# Mutating a nanobody against an mRNA interferase

A loop phenylalanine stood out on the target, an mRNA interferase from the Patescibacteria group: side chains from both CDR1 and CDR3 of the starting nanobody gathered around it. Structures and outcomes alike were computed, not measured, with each effect reflecting how a structure prediction model rated the interface.

Target sequence: MKPGDIWIVHIPELGTHEQSGVRPAVIVASVTKTIVTIIPCTSNKAALRFPFTLSITPTEKNGLTSTSIALIFHIRAIDTSLLKKKAGELSKKDFASIKKEARKLIG

Starting nanobody: QVQLQESGGGLVQAGGSLRLSCVASGRISSNDMMVWFRQAPGKERKFVAAIAERFTFYAESVKGRFTISRDNAKNTVHLQMNSLKPEDTAVYYCHSLTSYGENEYWGKGTQVTVSS

Modelled complex:
């Protein structure tokens, strides 16, 4: 797993049921062998009204099946056991856009 | 289920101050984004300020005059509005995005009127 990869991730706060608790997420960085920094996504386009969000268009390489909204303000470290399946990889352009927006969180 | 209720609006002279509050009736995590929007008559809702954990963000038109803050113990978000101008006249709405983007909620709004 590398920065810019897209993985399907289990988010325990959304429930333990397989269909209700999983989301695409962008891998930002490996912190340790068992801890990774991610940005989760949602399919709810209303999220674009909020700052620190970016739309990601599906491509064959990124493995998304529908337009996904990266929730950059939810950037967080998680245990790698929550990573379920690699969906694909972002383009360098899309990942650069996400990193640029994330840098704004620092001020 | 979250319900949002704004308060603190009113009539104020230009240069004055108001403090808006938004109280949530349900659980709001410190990670959930809370946003103030405003809508002048006949205009679209426009972003004013947002807070998520310790990150804050402001529309350019309000930077330096408005301050957003959150009191998690009281489940409340505040908007301190200083140096008010007539163009700040609008209905101010509290808005939240919860559950990793699955749910969004709007308050009913509170009127702010700034007279010259």
């Amino acid at each position: 797993m590398k920065p810019g990869d897209i993985w399907i991730v289990h988010i325990p706060e959304l429930g333990t049921h397989e269909q209700s608790g999983v989301r695409p997420a962008v891998i930002v960085a490996s912190v340790t062998k068992t801890i990774v920094t991610i940005i989760p996504c949602t399919s709810n386009k209303a999220a674009l009204r909020f700052p620190f969000t970016l739309s990601i268009t599906p491509t064959e390489k990124n493995g998304l099946t529908s337009t996904s909204i990266a929730l950059i303000f939810h950037i967080r470290a998680i245990d790698t056991s929550l990573l379920k399946k690699k969906a694909g990889e972002l383009s360098k352009k899309d990942f650069a856009s996400i990193k640029k927006e994330a840098r704004k969180l620092i001020g | 289920q979250v319900q949002l209720q704004e308060s603190g609006g009113g009539l104020v002279q230009a240069g004055g101050s108001l403090r808006l509050s938004c109280v949530a009736s349900g659980r709001i995590s410190s990670n959930d984004m809370m946003v103030w929007f405003r809508q002048a008559p006949g205009k679209e809702r426009k972003f004013v300020a947002a807070i998520a954990e310790r990150f804050t963000f402001y529309a350019e038109s309000v930077k330096g005059r408005f301050t957003i803050s959150r009191d998690n113990a009281k489940n409340t978000v505040h908007l301190q509005m200083n140096s008010l101008k007539p163009e700040d006249t609008a209905v101010y709405y509290c808005h939240s995005l919860t559950s990793y983007g699955e749910n969004e909620y709007w308050g009913k709004g509170t009127q702010v009127t700034v007279s010259s």

Numbering ran sequentially along each chain rather than by an antibody scheme. The phenylalanine was target F50, which formed a hydrophobic patch with P51, F52 and F73. The binder's CDR3 also reached a pocket lined by target I11, L14, H74 and R76, and paired acidic side chains with target R23 and R49. Each mutant was made from, and compared with, the incumbent, the best design so far.

## 1. M33D and S99E

M33D in CDR1 and S99E in CDR3 made predicted binding far weaker. M33 had rested against target F50, P51 and F73, while S99 had only grazed target L14. The model could not place the mutant reliably. A carboxylate is costly to bury against hydrophobic rings, which was a plausible cause, but neither mutation was tested alone.

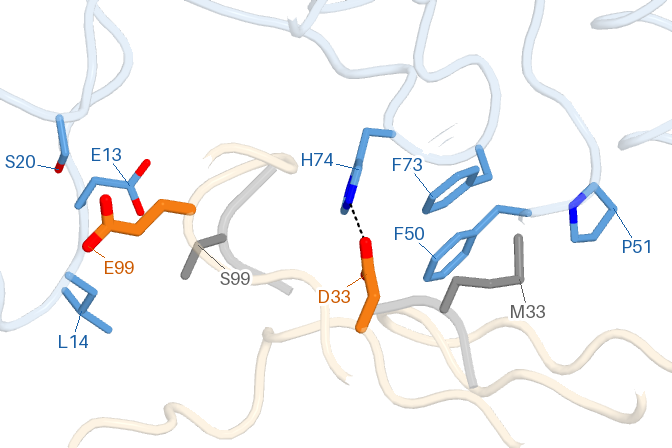
M33D and S99E near target L14, F50, P51 and F73, with old side chains in gray, new ones in orange and target residues in blue. These views use one predicted model apiece and draw its polar contacts as dashes; some don't hold up in repeat predictions, and the text doesn't count them.

## 2. E53L and Y100F

Combining E53L in CDR2 with Y100F in CDR3 gave a poorer predicted binder. Position 53 made no lasting contact in either form. F100 kept the tyrosine's packing against target I11, E13, L14, P40, H74 and R76 but, lacking the hydroxyl, lost the hydrogen bond to R76. Binder L97 also slipped off target F73. The starting design remained the incumbent.

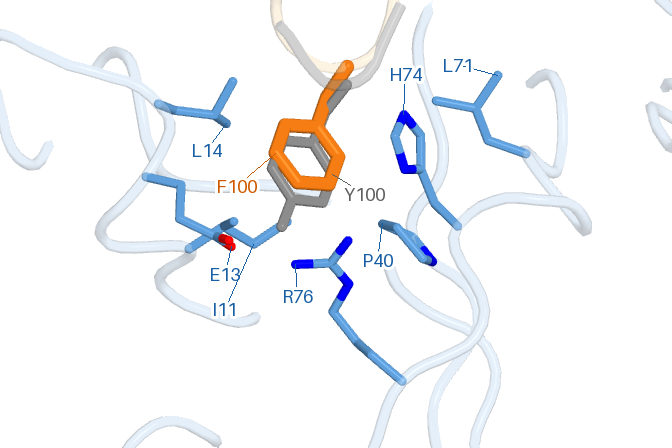
Y100F among target I11, E13, L14, P40, H74 and R76.

## 3. G101N

With G101N in CDR3, the nanobody was far less likely to bind, by the model. The glycine backbone had hydrogen-bonded to target N44, and no dependable pose emerged for the mutant. Glycine fits tight spaces and unusual backbone angles, and the loop may have needed either property.

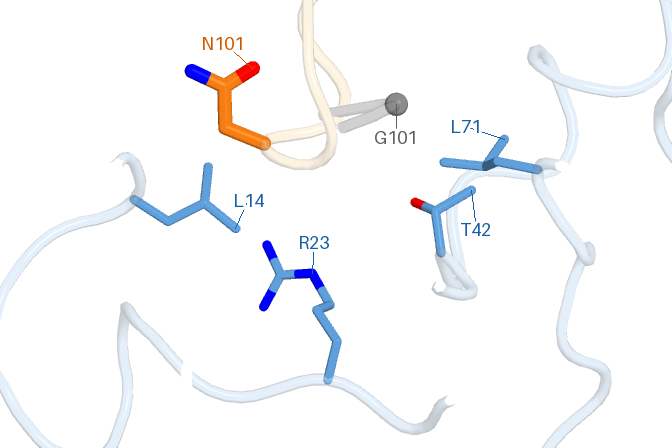
G101N laid onto the earlier design's pose, near target L14, R23, T42 and L71.

## 4. V35Y and L97I

After V35Y in CDR1 and L97I in CDR3, predicted affinity fell steeply. Both original residues had touched target F50, and L97 had also met target A47 and F73. The mutant's placement was uncertain. The bulky tyrosine or the β-branched isoleucine may have spoiled a close fit, even though both can pack against hydrophobic surfaces.

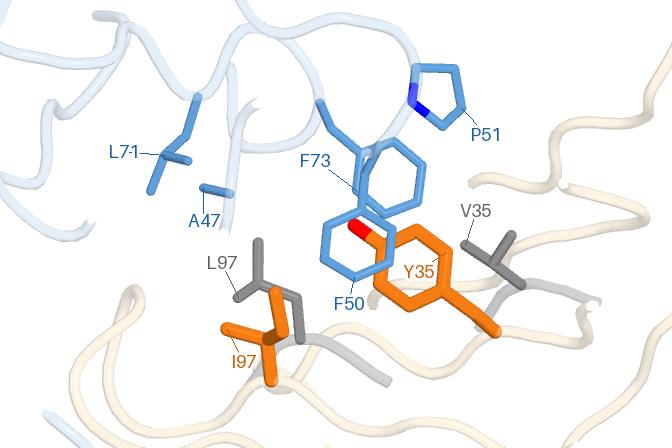
V35Y and L97I beside target A47, F50, P51 and F73.

## 5. S99R and Y100F

S99R and Y100F, neighbors in CDR3, produced a better predicted binder. R99 packed against target L14, which serine had only brushed, and F100 retained the pocket contacts without the hydrogen bond to target R76. Both positions gained backbone hydrogen bonds to target R23. Since Y100F had also appeared in the poorer mutant 2, the arginine may have helped seat the loop, though its share was not isolated. This mutant became the incumbent.

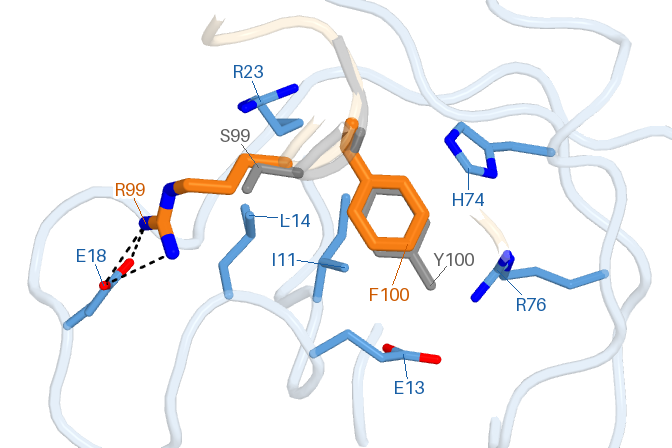
S99R and Y100F with target I11, L14, R23, H74 and R76.

## 6. F57M, R99Q and E104Q

The mutant carrying F57M in CDR2 with R99Q and E104Q in CDR3 was inferior by the score. M57 kept target F52 and exchanged target L105 for P51. Q99 lost the packing on target L14 and the backbone bond to R23, while Q104 traded contact with target A46 for a hydrogen bond to R49. Binder F55 gained target F52 and F73, apparently too little to compensate.

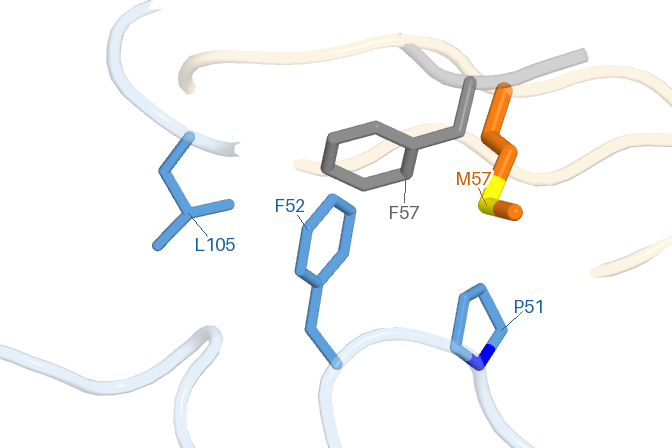
F57M beside target P51, F52 and L105.

## 7. F55L, L97Y and R99Y

F55L in CDR2, together with L97Y and R99Y, left predicted binding much weaker. The replaced residues had engaged separate parts of the target: F55 at target L105, L97 at the hydrophobic patch, and R99 at target L14 and R23. The model settled on no convincing complex. Crowding by tyrosine at 97 was one possible cause among several.

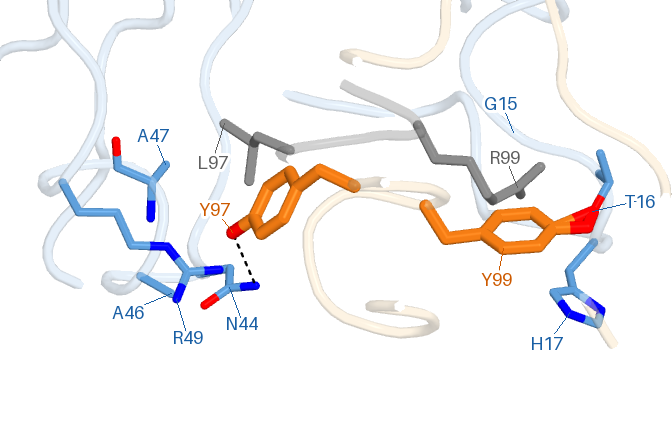
L97Y and R99Y near target H17, N44, A46, A47 and R49.

## 8. E53L

E53L on its own lowered predicted affinity. Neither side chain held a steady target contact, so local interactions did not explain the result. Elsewhere, binder L97 lost target F73 and binder E104 lost target A46, while F100 gained a backbone hydrogen bond to target T42, suggesting an indirect effect.

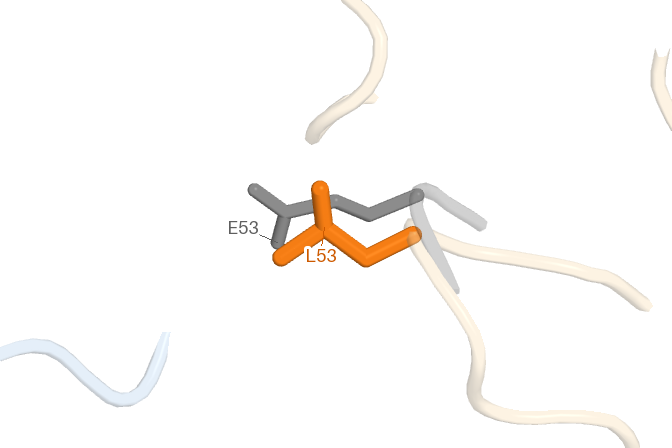
E53L, with no target residue close enough to be drawn.

## 9. F100G

F100G yielded a far poorer predicted binder. It removed the ring that had lain against target I11, E13, L14, P40, H74 and R76, and the mutant had no trustworthy pose. An emptied pocket and a more flexible loop were the likely costs.

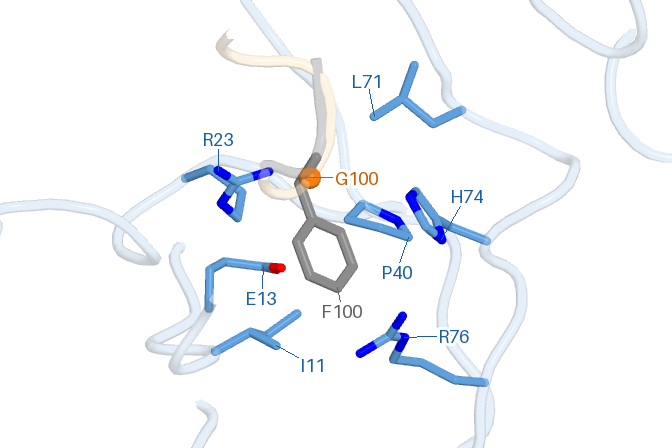
F100G amid target I11, E13, R23, P40, H74 and R76.

## 10. F100L

F100L made the nanobody less likely to bind, by the model. Leucine preserved most pocket contacts and the backbone bond to target R23 but no longer reached target R76. Binder L97 and E104 also lost target F73 and A46, respectively. The drop was smaller than with glycine, suggesting that aliphatic bulk partly substituted for the ring.

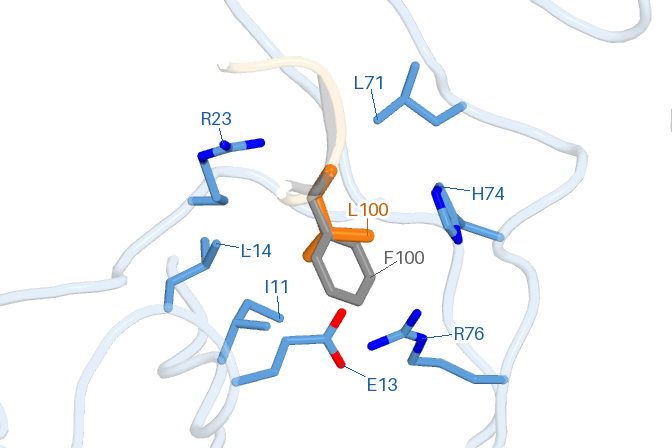
F100L amid target I11, L14, R23, H74 and R76.

## 11. E104D

With E104D, predicted affinity rose. In the incumbent, E104 had simply packed against target A46. The shorter aspartate kept that contact and added a hydrogen bond to target N44 and a salt bridge with target R49, which binder H95 now touched too. The charge was unchanged, so better placement of the carboxylate probably mattered. E104D was carried forward with S99R and Y100F.

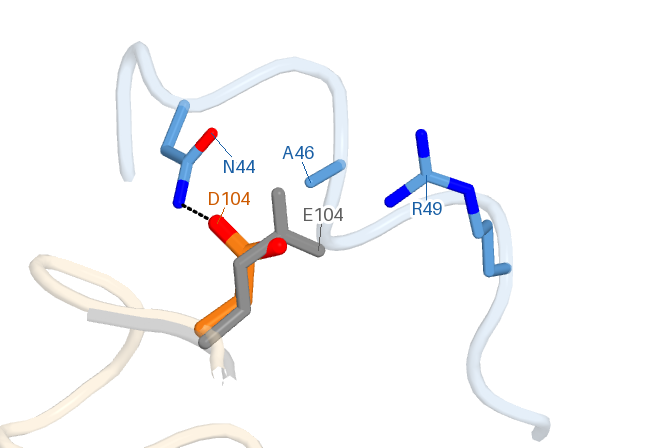
E104D beside target N44, A46 and R49.

## 12. E53G, F55L and D104E

E53G, F55L and the reversion D104E were together far inferior by the score. G53 lost a salt bridge that E53 had formed with target R76 in this incumbent, and L55 scarcely reached target L105. E104 still paired with target R49 but missed N44 and A46, hinting that aspartate's advantage went beyond the salt bridge. Binder H95, L97 and G101 shed contacts as well.

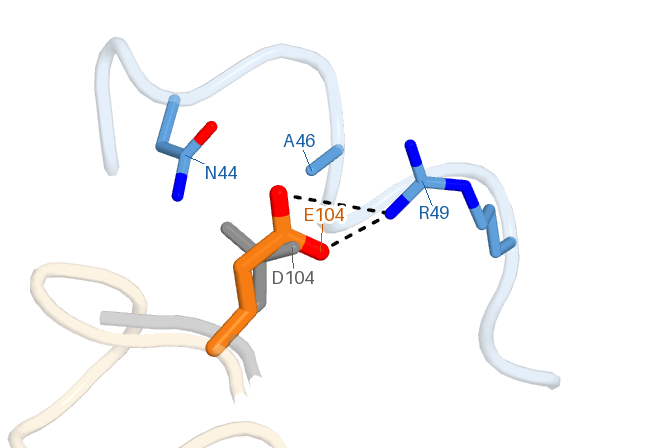
D104E beside target N44, A46 and R49.

## 13. M33D and R99E

Introducing M33D and R99E sharply reduced predicted affinity. D33 stayed against target F50 and F73 and hydrogen-bonded to H74, but lost P51. E99 gave up the arginine's packing on target L14 and its hydrogen bonds to L14 and R23. Binder H95 and L97 also lost contacts with the hydrophobic patch. As in mutant 1, this pair of acids seemed ill-suited, though their effects could not be separated.

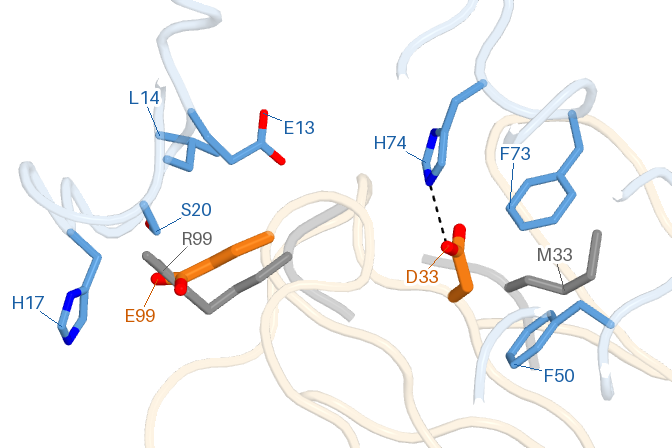
M33D and R99E near target E13, L14, F50, F73 and H74.

## 14. F57L, L97W and E102D

For F57L, L97W and the CDR3 mutation E102D, predicted binding was far weaker. The pose shifted: L57 traded target P51 for F73, and W97 traded target F73 for A46. D102 kept the salt bridge with target R23 but lost the accompanying packing, and binder M33 and A50 came off target P51. The large tryptophan may have pushed the nanobody out of position.

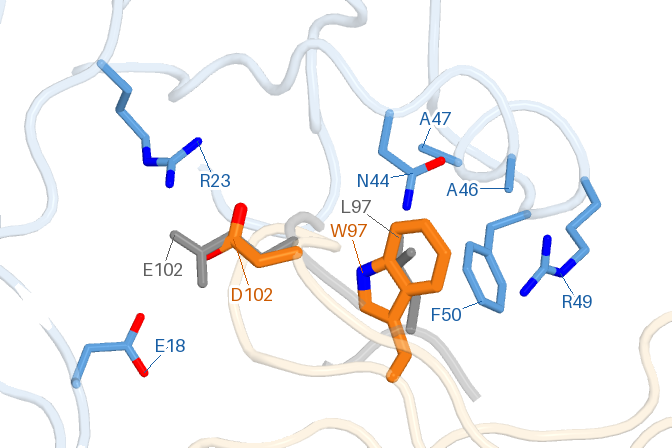
L97W and E102D near target R23, A46, A47 and F50.

## 15. E53L, F57L and N103E

E53L and F57L, joined by N103E in CDR3, made the nanobody more likely to bind, by the model. L53 gave up the salt bridge with target R76, L57 kept target P51 but released F52, and position 103 only skimmed target N44 before and after. Those contacts did not explain the gain, but binder F55 spread onto target F52 and F73, so CDR2 may have repacked favorably. All three mutations entered the incumbent, although E53L alone had hurt an earlier design.

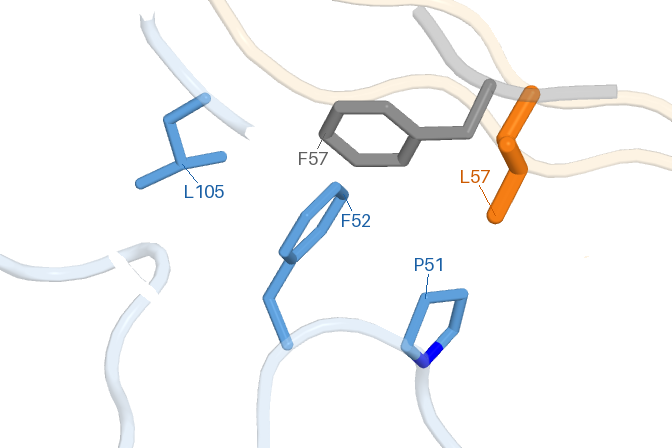
F57L beside target P51, F52 and L105.

## 16. S96T

S96T in CDR3 left predicted affinity essentially unchanged. Serine and threonine both made only glancing contact with target F50, so the added methyl group apparently had little to act on. The incumbent kept S96.

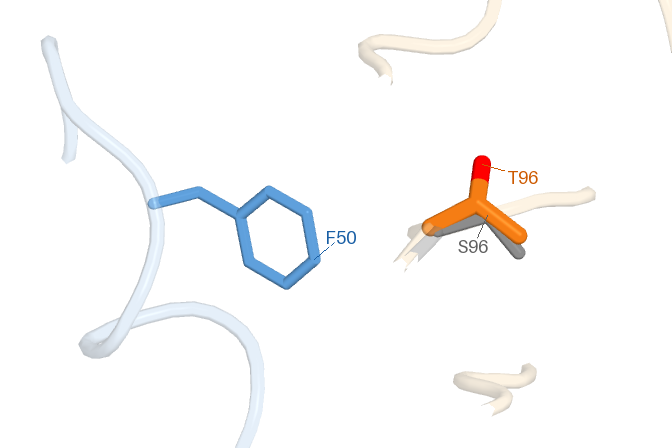
S96T next to target F50.

## 17. V35I, L97F and F100V

V35I, L97F and F100V added up to a much poorer predicted binder. V35 and L97 had packed against target F50, and F100 had occupied the pocket. No reliable complex was found for the mutant. Extra bulk at the patch, lost bulk in the pocket, or both could have been responsible.

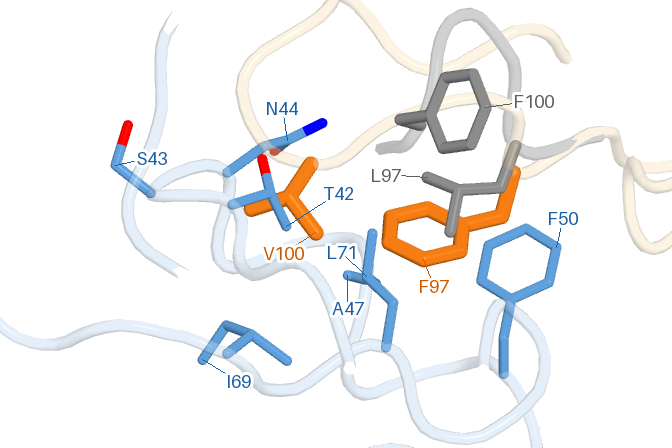
L97F and F100V laid onto the earlier design's pose, near target T42, N44, A47, F50 and L71.

## The final design and what the target favored

Mutant 15 was the overall best, a far better predicted binder than the start. It carried E53L, F57L, S99R, Y100F, N103E and E104D.

Final sequence: QVQLQESGGGLVQAGGSLRLSCVASGRISSNDMMVWFRQAPGKERKFVAAIALRFTLYAESVKGRFTISRDNAKNTVHLQMNSLKPEDTAVYYCHSLTRFGEEDYWGKGTQVTVSS

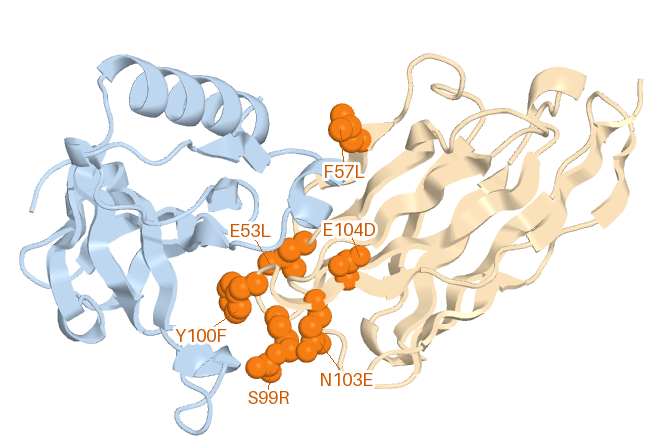
The whole final complex, with the target in pale blue, the binder in pale orange and side chains that differ from the start as orange spheres.

The predictions favored a close, mostly hydrophobic cover over target F50, P51, F52 and F73, supplied by binder M33, V35, F47, A50, F55, L57, H95 and L97. In the pocket by target I11, L14 and R76, they favored an aromatic ring at binder position 100, flanked by arginine at 99 and glycine at 101, whose backbone bonded to target T42 and N44. Acids suited positions facing target arginines: binder E102 at R23, and the short D104 at R49, where binder F37 and W106 also packed.

The clearest changes to avoid, each tested alone, were shrinking F100 and replacing G101 with asparagine. Mutants with acids at both 33 and 99, or with any tested replacement of V35, F55 or L97, were also far poorer predicted binders, though that evidence came only from combinations. Leucine at 53 was favored only alongside F57L and N103E in a later incumbent, so the predictions supported keeping those mutations together.